# Designing a minibinder for a Mycoplasma gluconeogenesis factor

Target, gluconeogenesis factor from Mycoplasma: MKKVVTIGGGTGLSTLLNGVKYIENIEISAIVTVTDNGGSTGVLRDHFDIPAVGDIRRVLGALSRHRTDLEEQMEYRFENTGTHFDGHALGNLIISANIANSKDFAEGIKKTSKMLNVQGEVLPISNAKTNLVTKYTDGTISFGETSLANPEKDVDKIWVEGGEATQDAIKAIENADYVILGMGSLYTSLISNLVFPGIREAFVKTKAKVIYIANAFTEYGETDDYKLSDHINAIEKHTRQGLISEVIFPEGTLSKKTLLRYEEEKQFLVKNDVEEMEIKIAPLLYVNKEGQVRHNKHLLKTAIEKVIV

Starting binder, 68 residues: MRRFLRFLMENVDQTPFSSREKDYLRRLADRAQDEYRRYENGESEYDDLLIALLRYFFAFIRIIKRNR

Modelled complex:
Amino acid sequence: MKKVVTIGGGTGLSTLLNGVKYIENIEISAIVTVTDNGGSTGVLRDHFDIPAVGDIRRVLGALSRHRTDLEEQMEYRFENTGTHFDGHALGNLIISANIANSKDFAEGIKKTSKMLNVQGEVLPISNAKTNLVTKYTDGTISFGETSLANPEKDVDKIWVEGGEATQDAIKAIENADYVILGMGSLYTSLISNLVFPGIREAFVKTKAKVIYIANAFTEYGETDDYKLSDHINAIEKHTRQGLISEVIFPEGTLSKKTLLRYEEEKQFLVKNDVEEMEIKIAPLLYVNKEGQVRHNKHLLKTAIEKVIV
Amino acid sequence: MRRFLRFLMENVDQTPFSSREKDYLRRLADRAQDEYRRYENGESEYDDLLIALLRYFFAFIRIIKRNR
């Protein structure tokens, strides 16, 4: 039984988990970011001080053993009811209730995981929201996740203030056989989790093989003009040199229409400029019904199995 | 938790539901509040509170679907 830790964010992490959960003889610990409500004025936040839980709901859903009525209802989204429930999935409200009846954020997630019969563990990086701090190469500093992206500046380093990593997240990394990094925004979804003092030390101690699943596209203001080497260098700068053992680099046939749509948002395919380490190029990309480029979960499973077996 | 349960009750008032539907949801919210008191007093288990919460939300959803 191999211990596999995943670290990433957004829909990318849930896609990864939907593939990885079917790999035999592994134990999964998914480390998730604590995010705010996506704004300072959400009614649930103002009334209950409840953080945004959408990413966590998606991760819990991905690891849930499916087909119960409860699990299906967790995805119901309230819209146009005229109430403060509007904009939330039922799952967000239930997770929030579990947190509200817990000593900390991690306990609330653990209760929800038990309720959903989750495969493996879902571990928050911290019990408290932390302040992300960004230093740019020109010496200027910004505060907060939403302020990091600046198309006129290049990130030099980031760190977090105001919180500690959970012991369960630290121990998961220290005891892992494999750590899978990605998918998600390089700085705000991935590196932001890696720079916690206890987490950084865990990466120094761990004997885990570290696998990076590369982003398909750059992100405007965050990783403008980044090649694969720039992504790898950023991760290792914030952890340790030589951390990443293997990279899974996504490819796919994308239409000119799709590429132009991404260019309108100033997002460009990441170029593979790395020859000095093992790069596993995999045909992972497809275009969903909304015209968005996504990773195929079945092909992700296959690519990862080749690396961890 | 007390603030979350109060929020459920207050949210009913903002709905466009009928008086009968609002009263039903208020009763379910009251039952959840009673169950929380029982839970705090060691007279029930957490699962009992969770069931009471789910009854409120499922009823809310059924009313939405009926009124659409």

The target's site combines helical residues, including Phe48, Leu90, Leu93, Ile94 and Ala97, with a loop carrying Tyr76, Phe78, Thr83, His84 and Phe85. The binder meets it mainly through helices 1 and 3.

All structures and binding outcomes here are computed, not measured. Each mutant is made from, and compared with, the template: the best design so far. Mutations always refer to the binder.

## Mutant 1

Problem: How does Phe4Tyr + Ala29Val affect binding?

Solution: The pair is predicted to be beneficial and becomes the template. In helix 1, Tyr4 keeps phenylalanine's contacts with target Phe48 and Ala97, adds Ser96 and Ala100, and hydrogen-bonds to the Leu93 backbone. Position 29, in helix 2, makes no lasting target contact, so tyrosine is the likelier contributor.

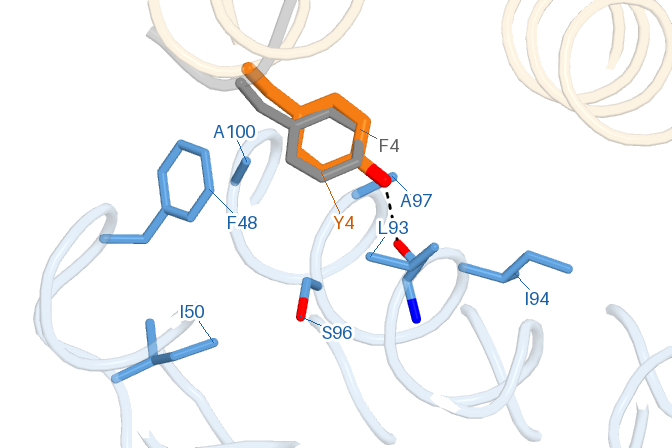
Phe4Tyr (old side chain gray, new orange) beside target Phe48, Leu93, Ser96, Ala97 and Ala100 (blue). Dashes in these pictures mark polar contacts in a single prediction; the discussion ignores those that don't recur across predictions.

## Mutant 2

Problem: What does Asn11Gln do in helix 1?

Solution: Predicted affinity rises, and the mutation is kept. Both amides touch target Thr83 and Phe85 and hydrogen-bond to the His84 backbone. Glutamine gives up a hydrogen bond to Thr83 but rests against His84, suggesting that its longer chain fits this loop better.

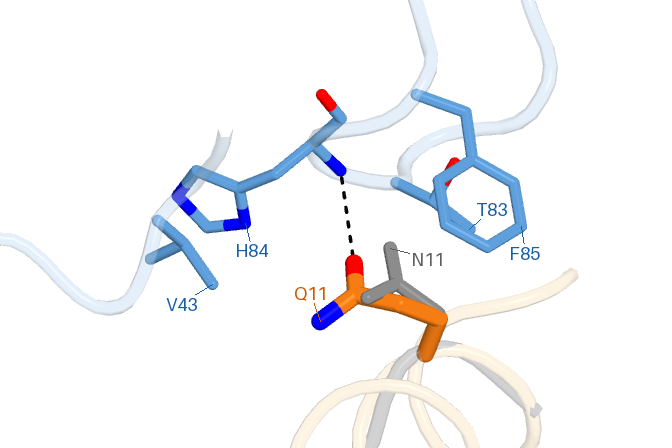
Asn11Gln with target Thr83, His84 and Phe85.

## Mutant 3

Problem: How does Leu53Ile fare in helix 3?

Solution: It is predicted to be advantageous and joins the template. Leucine grazes target Ala97, and isoleucine grazes Ile94 too. Binder Arg3 gains a hydrogen bond to the target's His47 backbone, while binder Phe58 loses target Leu90. These small shifts offer no clear explanation.

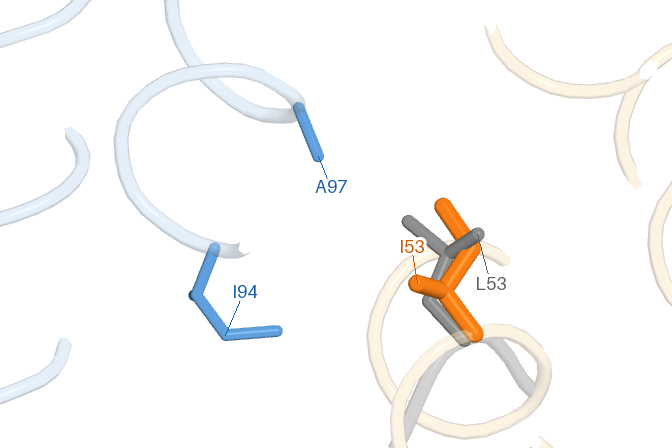
Leu53Ile with target Ile94 and Ala97.

## Mutant 4

Problem: What follows from Phe7Val in helix 1?

Solution: The mutant is expected to be a weaker binder and is set aside. Phenylalanine spans target Leu44, His47, Phe48, His84 and Phe85, whereas valine reaches only His47. It is probably too short to bridge this aromatic cluster.

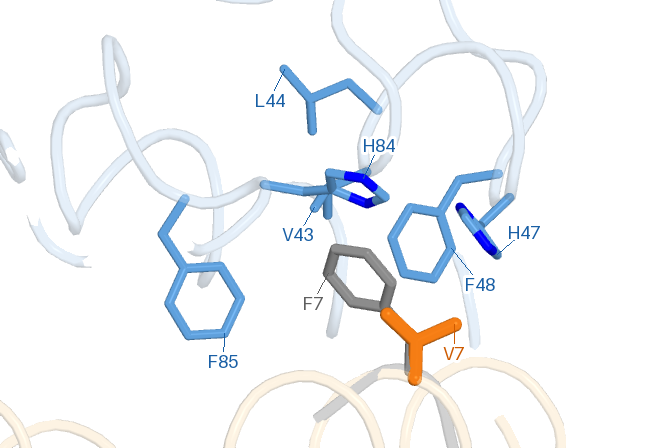
Phe7Val with target Leu44, His47, Phe48, His84 and Phe85.

## Mutant 5

Problem: How does helix 3 respond to Phe57Asn + Phe58Tyr?

Solution: The pair is predicted to be severely damaging, so the template stays. Binder Phe57 lies against target Phe85, Leu90, Leu93 and Ile94, and Phe58 against Gln73. The mutant cannot be placed reliably on the target. A small polar amide plausibly suits that hydrophobic patch poorly, though Tyr58 may contribute.

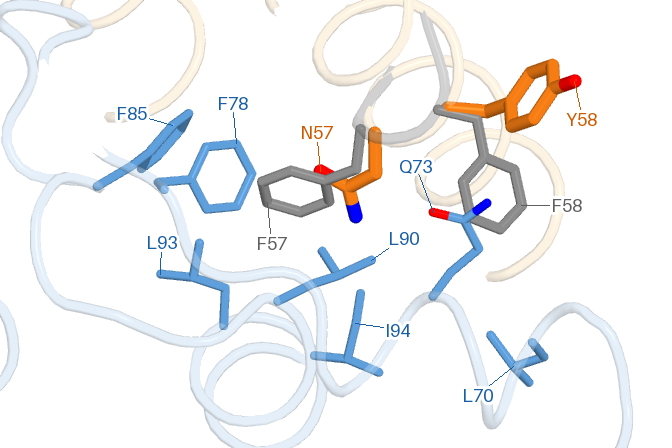
Phe57Asn + Phe58Tyr laid onto the template's pose, with target Gln73, Phe85, Leu90, Leu93 and Ile94.

## Mutant 6

Problem: What is the effect of Gln14Met + Leu50Met?

Solution: Predicted affinity rises, and both mutations are carried forward. In helix 1, position 14 extends from target Thr83 to Gly82 and His84. In helix 3, position 50 keeps target Met115 and adds Ala97 and Asn98. Flexible methionines may mould to both surfaces, but their contributions cannot be separated.

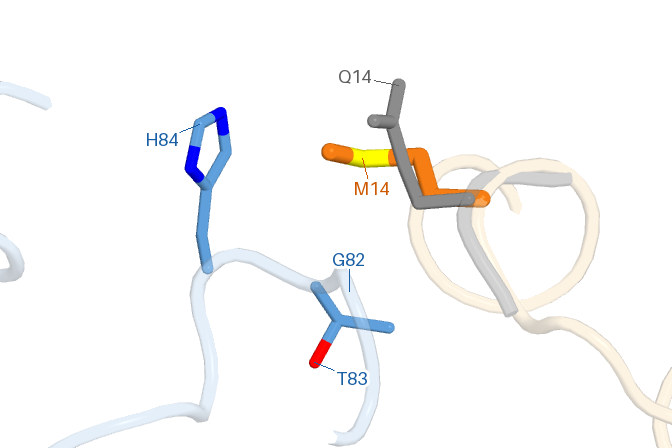
Gln14Met with target Gly82, Thr83 and His84.

## Mutant 7

Problem: What happens with Tyr4Arg + Thr15Val?

Solution: Predicted affinity falls sharply, and the pair is dropped. Arg4 retains target Phe48 and hydrogen-bonds to the His47 backbone, but loses Ser96, Ala97, Ala100 and the Leu93 bond. Binder Met1 and Arg3 also lose hydrogen bonds. Loop position 15 only brushes target Thr81 and Thr83 either way, making the lost ring the likelier cause.

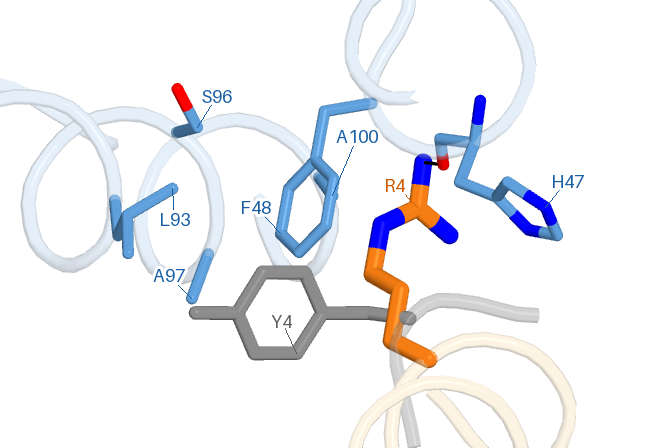
Tyr4Arg with target His47, Phe48, Leu93, Ser96, Ala97 and Ala100.

## Mutant 8

Problem: How does Tyr4His + Lys65Arg compare with the template?

Solution: It is predicted to be deleterious and is not kept. His4 preserves tyrosine's packing but lacks the bond to the target's Leu93 backbone, presumably because it is shorter. Position 65, in helix 3, skims target Tyr76 before and after, adding a faint touch on Gln73. The missing bond is a plausible, unproven cause.

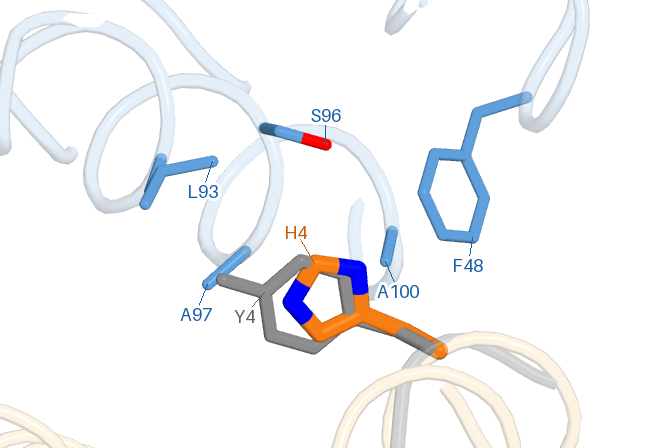
Tyr4His with target Phe48, Leu93, Ser96, Ala97 and Ala100.

## Mutant 9

Problem: What does Gln11Ala + Thr15Ser change?

Solution: The pair is predicted to be neutral, leaving the template unchanged. Ala11 keeps target Thr83 and Phe85 but loses His84, while position 15 remains peripheral. The backbone of binder Phe7 gains a hydrogen bond to target His84, which may compensate. Glutamine therefore looks replaceable, at least alongside Ser15.

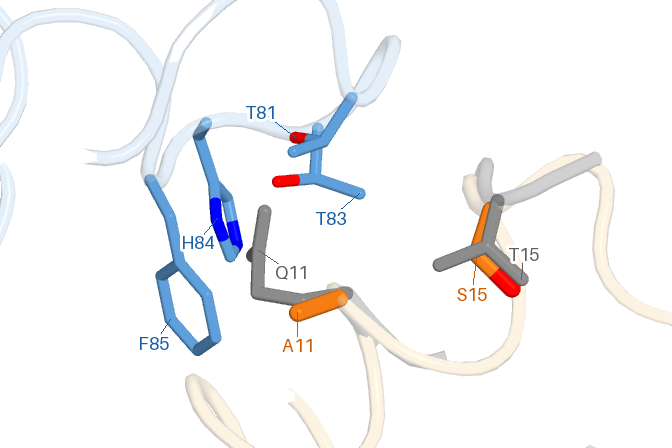
Gln11Ala + Thr15Ser with target Thr81, Thr83, His84 and Phe85.

## Mutant 10

Problem: How does Ile64Leu fare in helix 3?

Solution: It is predicted to be tolerated, without gain, so isoleucine stays. Both isomers contact target Phe78 and Thr81, suggesting that the branch position matters little here.

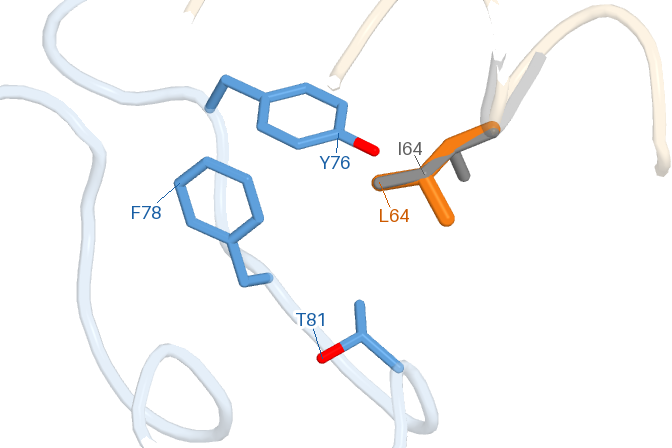
Ile64Leu with target Tyr76, Phe78 and Thr81.

## Mutant 11

Problem: What results from Met14Leu + Phe57Ala?

Solution: This mutant is expected to be a much weaker binder and is discarded. Leu14 keeps only target Thr83. Ala57 scarcely reaches target Leu90 and loses Phe85, Leu93 and Ile94. Emptying that hydrophobic patch probably dominates, although both positions lose packing.

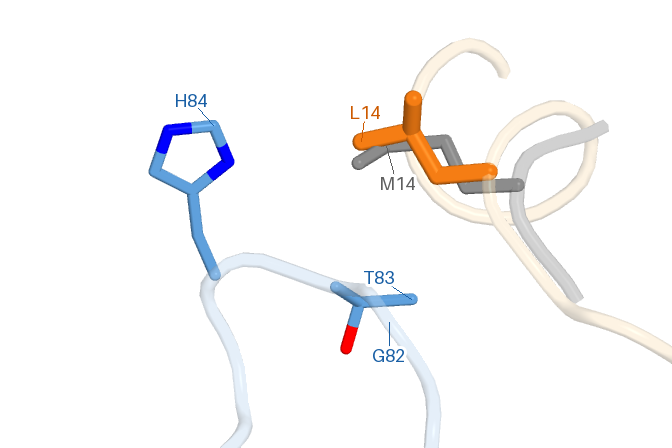
Met14Leu with target Gly82, Thr83 and His84.

## Mutant 12

Problem: How does Met14Lys + Ile61Pro affect the interface?

Solution: Predicted affinity falls steeply, and the template stands. Lys14 holds target Thr83 and His84 but loses Gly82. Pro61 holds target Tyr76 but loses Phe78, and binder Ile64 loses its packing too. Proline lacks a backbone NH and may distort helix 3, though lysine could share responsibility.

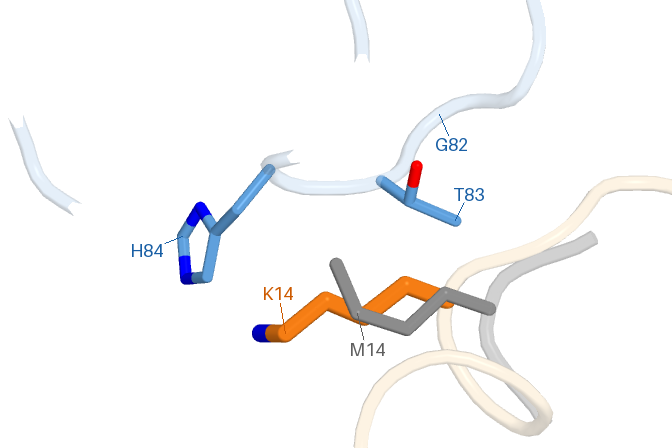
Met14Lys with target Gly82, Thr83 and His84.

## Mutant 13

Problem: What does Ile61Trp do?

Solution: The mutation is predicted to be strongly deleterious and is rejected. Despite its size, tryptophan keeps only target Tyr76 and loses Phe78, while binder Leu54 parts from target Leu70. The bulky ring probably cannot settle where isoleucine fits.

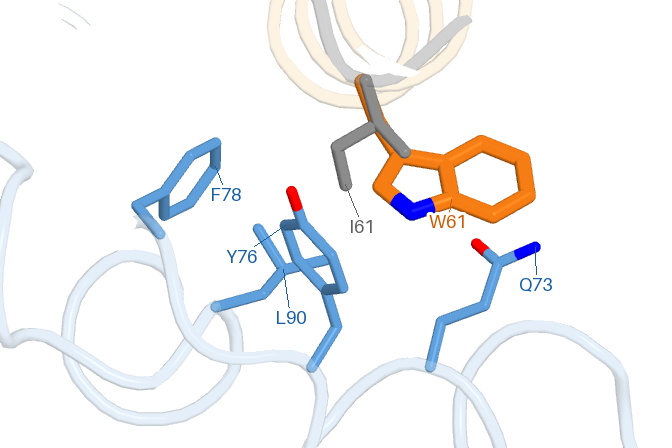
Ile61Trp with target Gln73, Tyr76, Phe78 and Leu90.

## Mutant 14

Problem: What is the outcome of Phe7Leu + Ile64Pro?

Solution: Predicted affinity falls, so neither mutation is retained. Leu7 reaches target His47 and Phe48 but no longer His84 or Phe85. Pro64 loses target Phe78 and Thr81 and may disturb its helix. Either change could account for the decline.

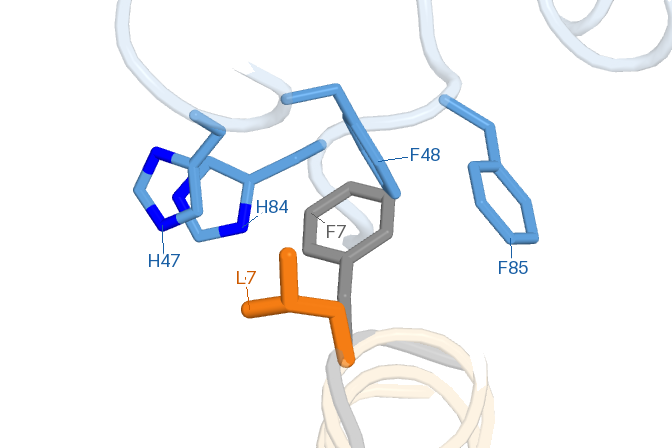
Phe7Leu with target His47, Phe48, His84 and Phe85.

## Mutant 15

Problem: How does Phe7Met + Phe57Val perform?

Solution: It is predicted to be highly damaging and is not adopted. No dependable binding arrangement emerges. Both original rings contact target Phe85, from different binder helices, so replacing them together plausibly loosens both sides of the interface.

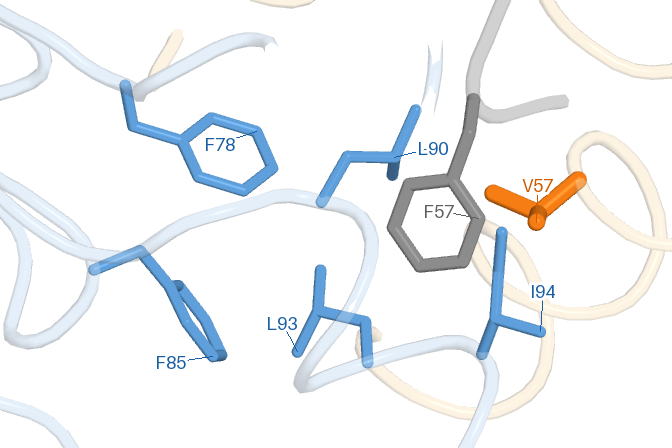
Phe57Val with target Phe78, Phe85, Leu90, Leu93 and Ile94.

## Mutant 16

Problem: What comes of Ser44Val + Ile51Ala?

Solution: The mutant is expected to be a stronger binder and becomes the template. Neither loop position 44 nor helix 3 position 51 contacts the target consistently, before or after, so contacts do not explain the gain.

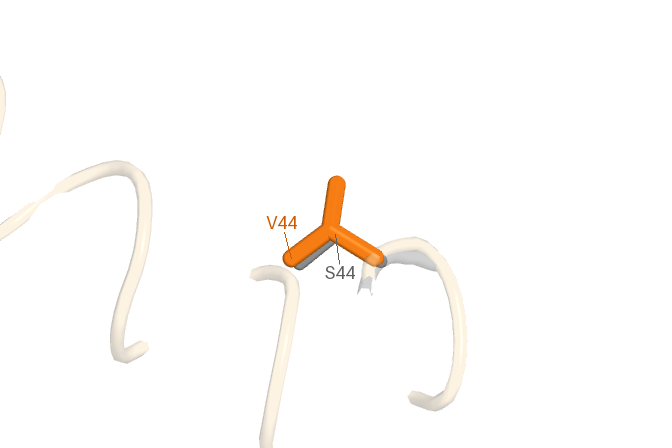
Ser44Val, with no target residue close enough to be drawn.

## What this target wants

Mutant 16 is the best design overall, with a confidently modelled interface and much stronger predicted binding than the start. It carries Phe4Tyr + Asn11Gln + Gln14Met + Ala29Val + Ser44Val + Leu50Met + Ile51Ala + Leu53Ile.

Final binder: MRRYLRFLMEQVDMTPFSSREKDYLRRLVDRAQDEYRRYENGEVEYDDLMAAILRYFFAFIRIIKRNR

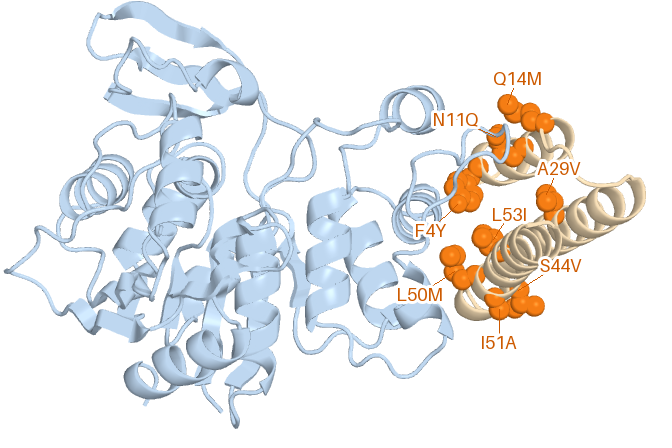
The final complex, with the target pale blue, the binder pale orange and side chains that differ from the start as orange spheres.

In binder helix 1, the predictions favor tyrosine at 4, which combines ring packing with a bond to the target's Leu93 backbone, and phenylalanine at 7, bridging target Phe48 and Phe85. Along the target's Thr83–His84 loop, they prefer glutamine to asparagine at 11, although alanine appears tolerated, and lean toward methionine at 14.

In helix 3, they favor phenylalanine at 57 against target Phe85, Leu90, Leu93 and Ile94, and medium-sized aliphatic residues near target Phe78: isoleucine at 61, and isoleucine or leucine at 64. Isoleucine at 53 and possibly methionine at 50 also help. Evidence for positions 4, 14, 50 and 57 comes only from paired mutations.

The predictions argue against shrinking the rings at 7 or 57, putting arginine or histidine at 4, crowding 61 with tryptophan, and introducing proline at 61 or 64.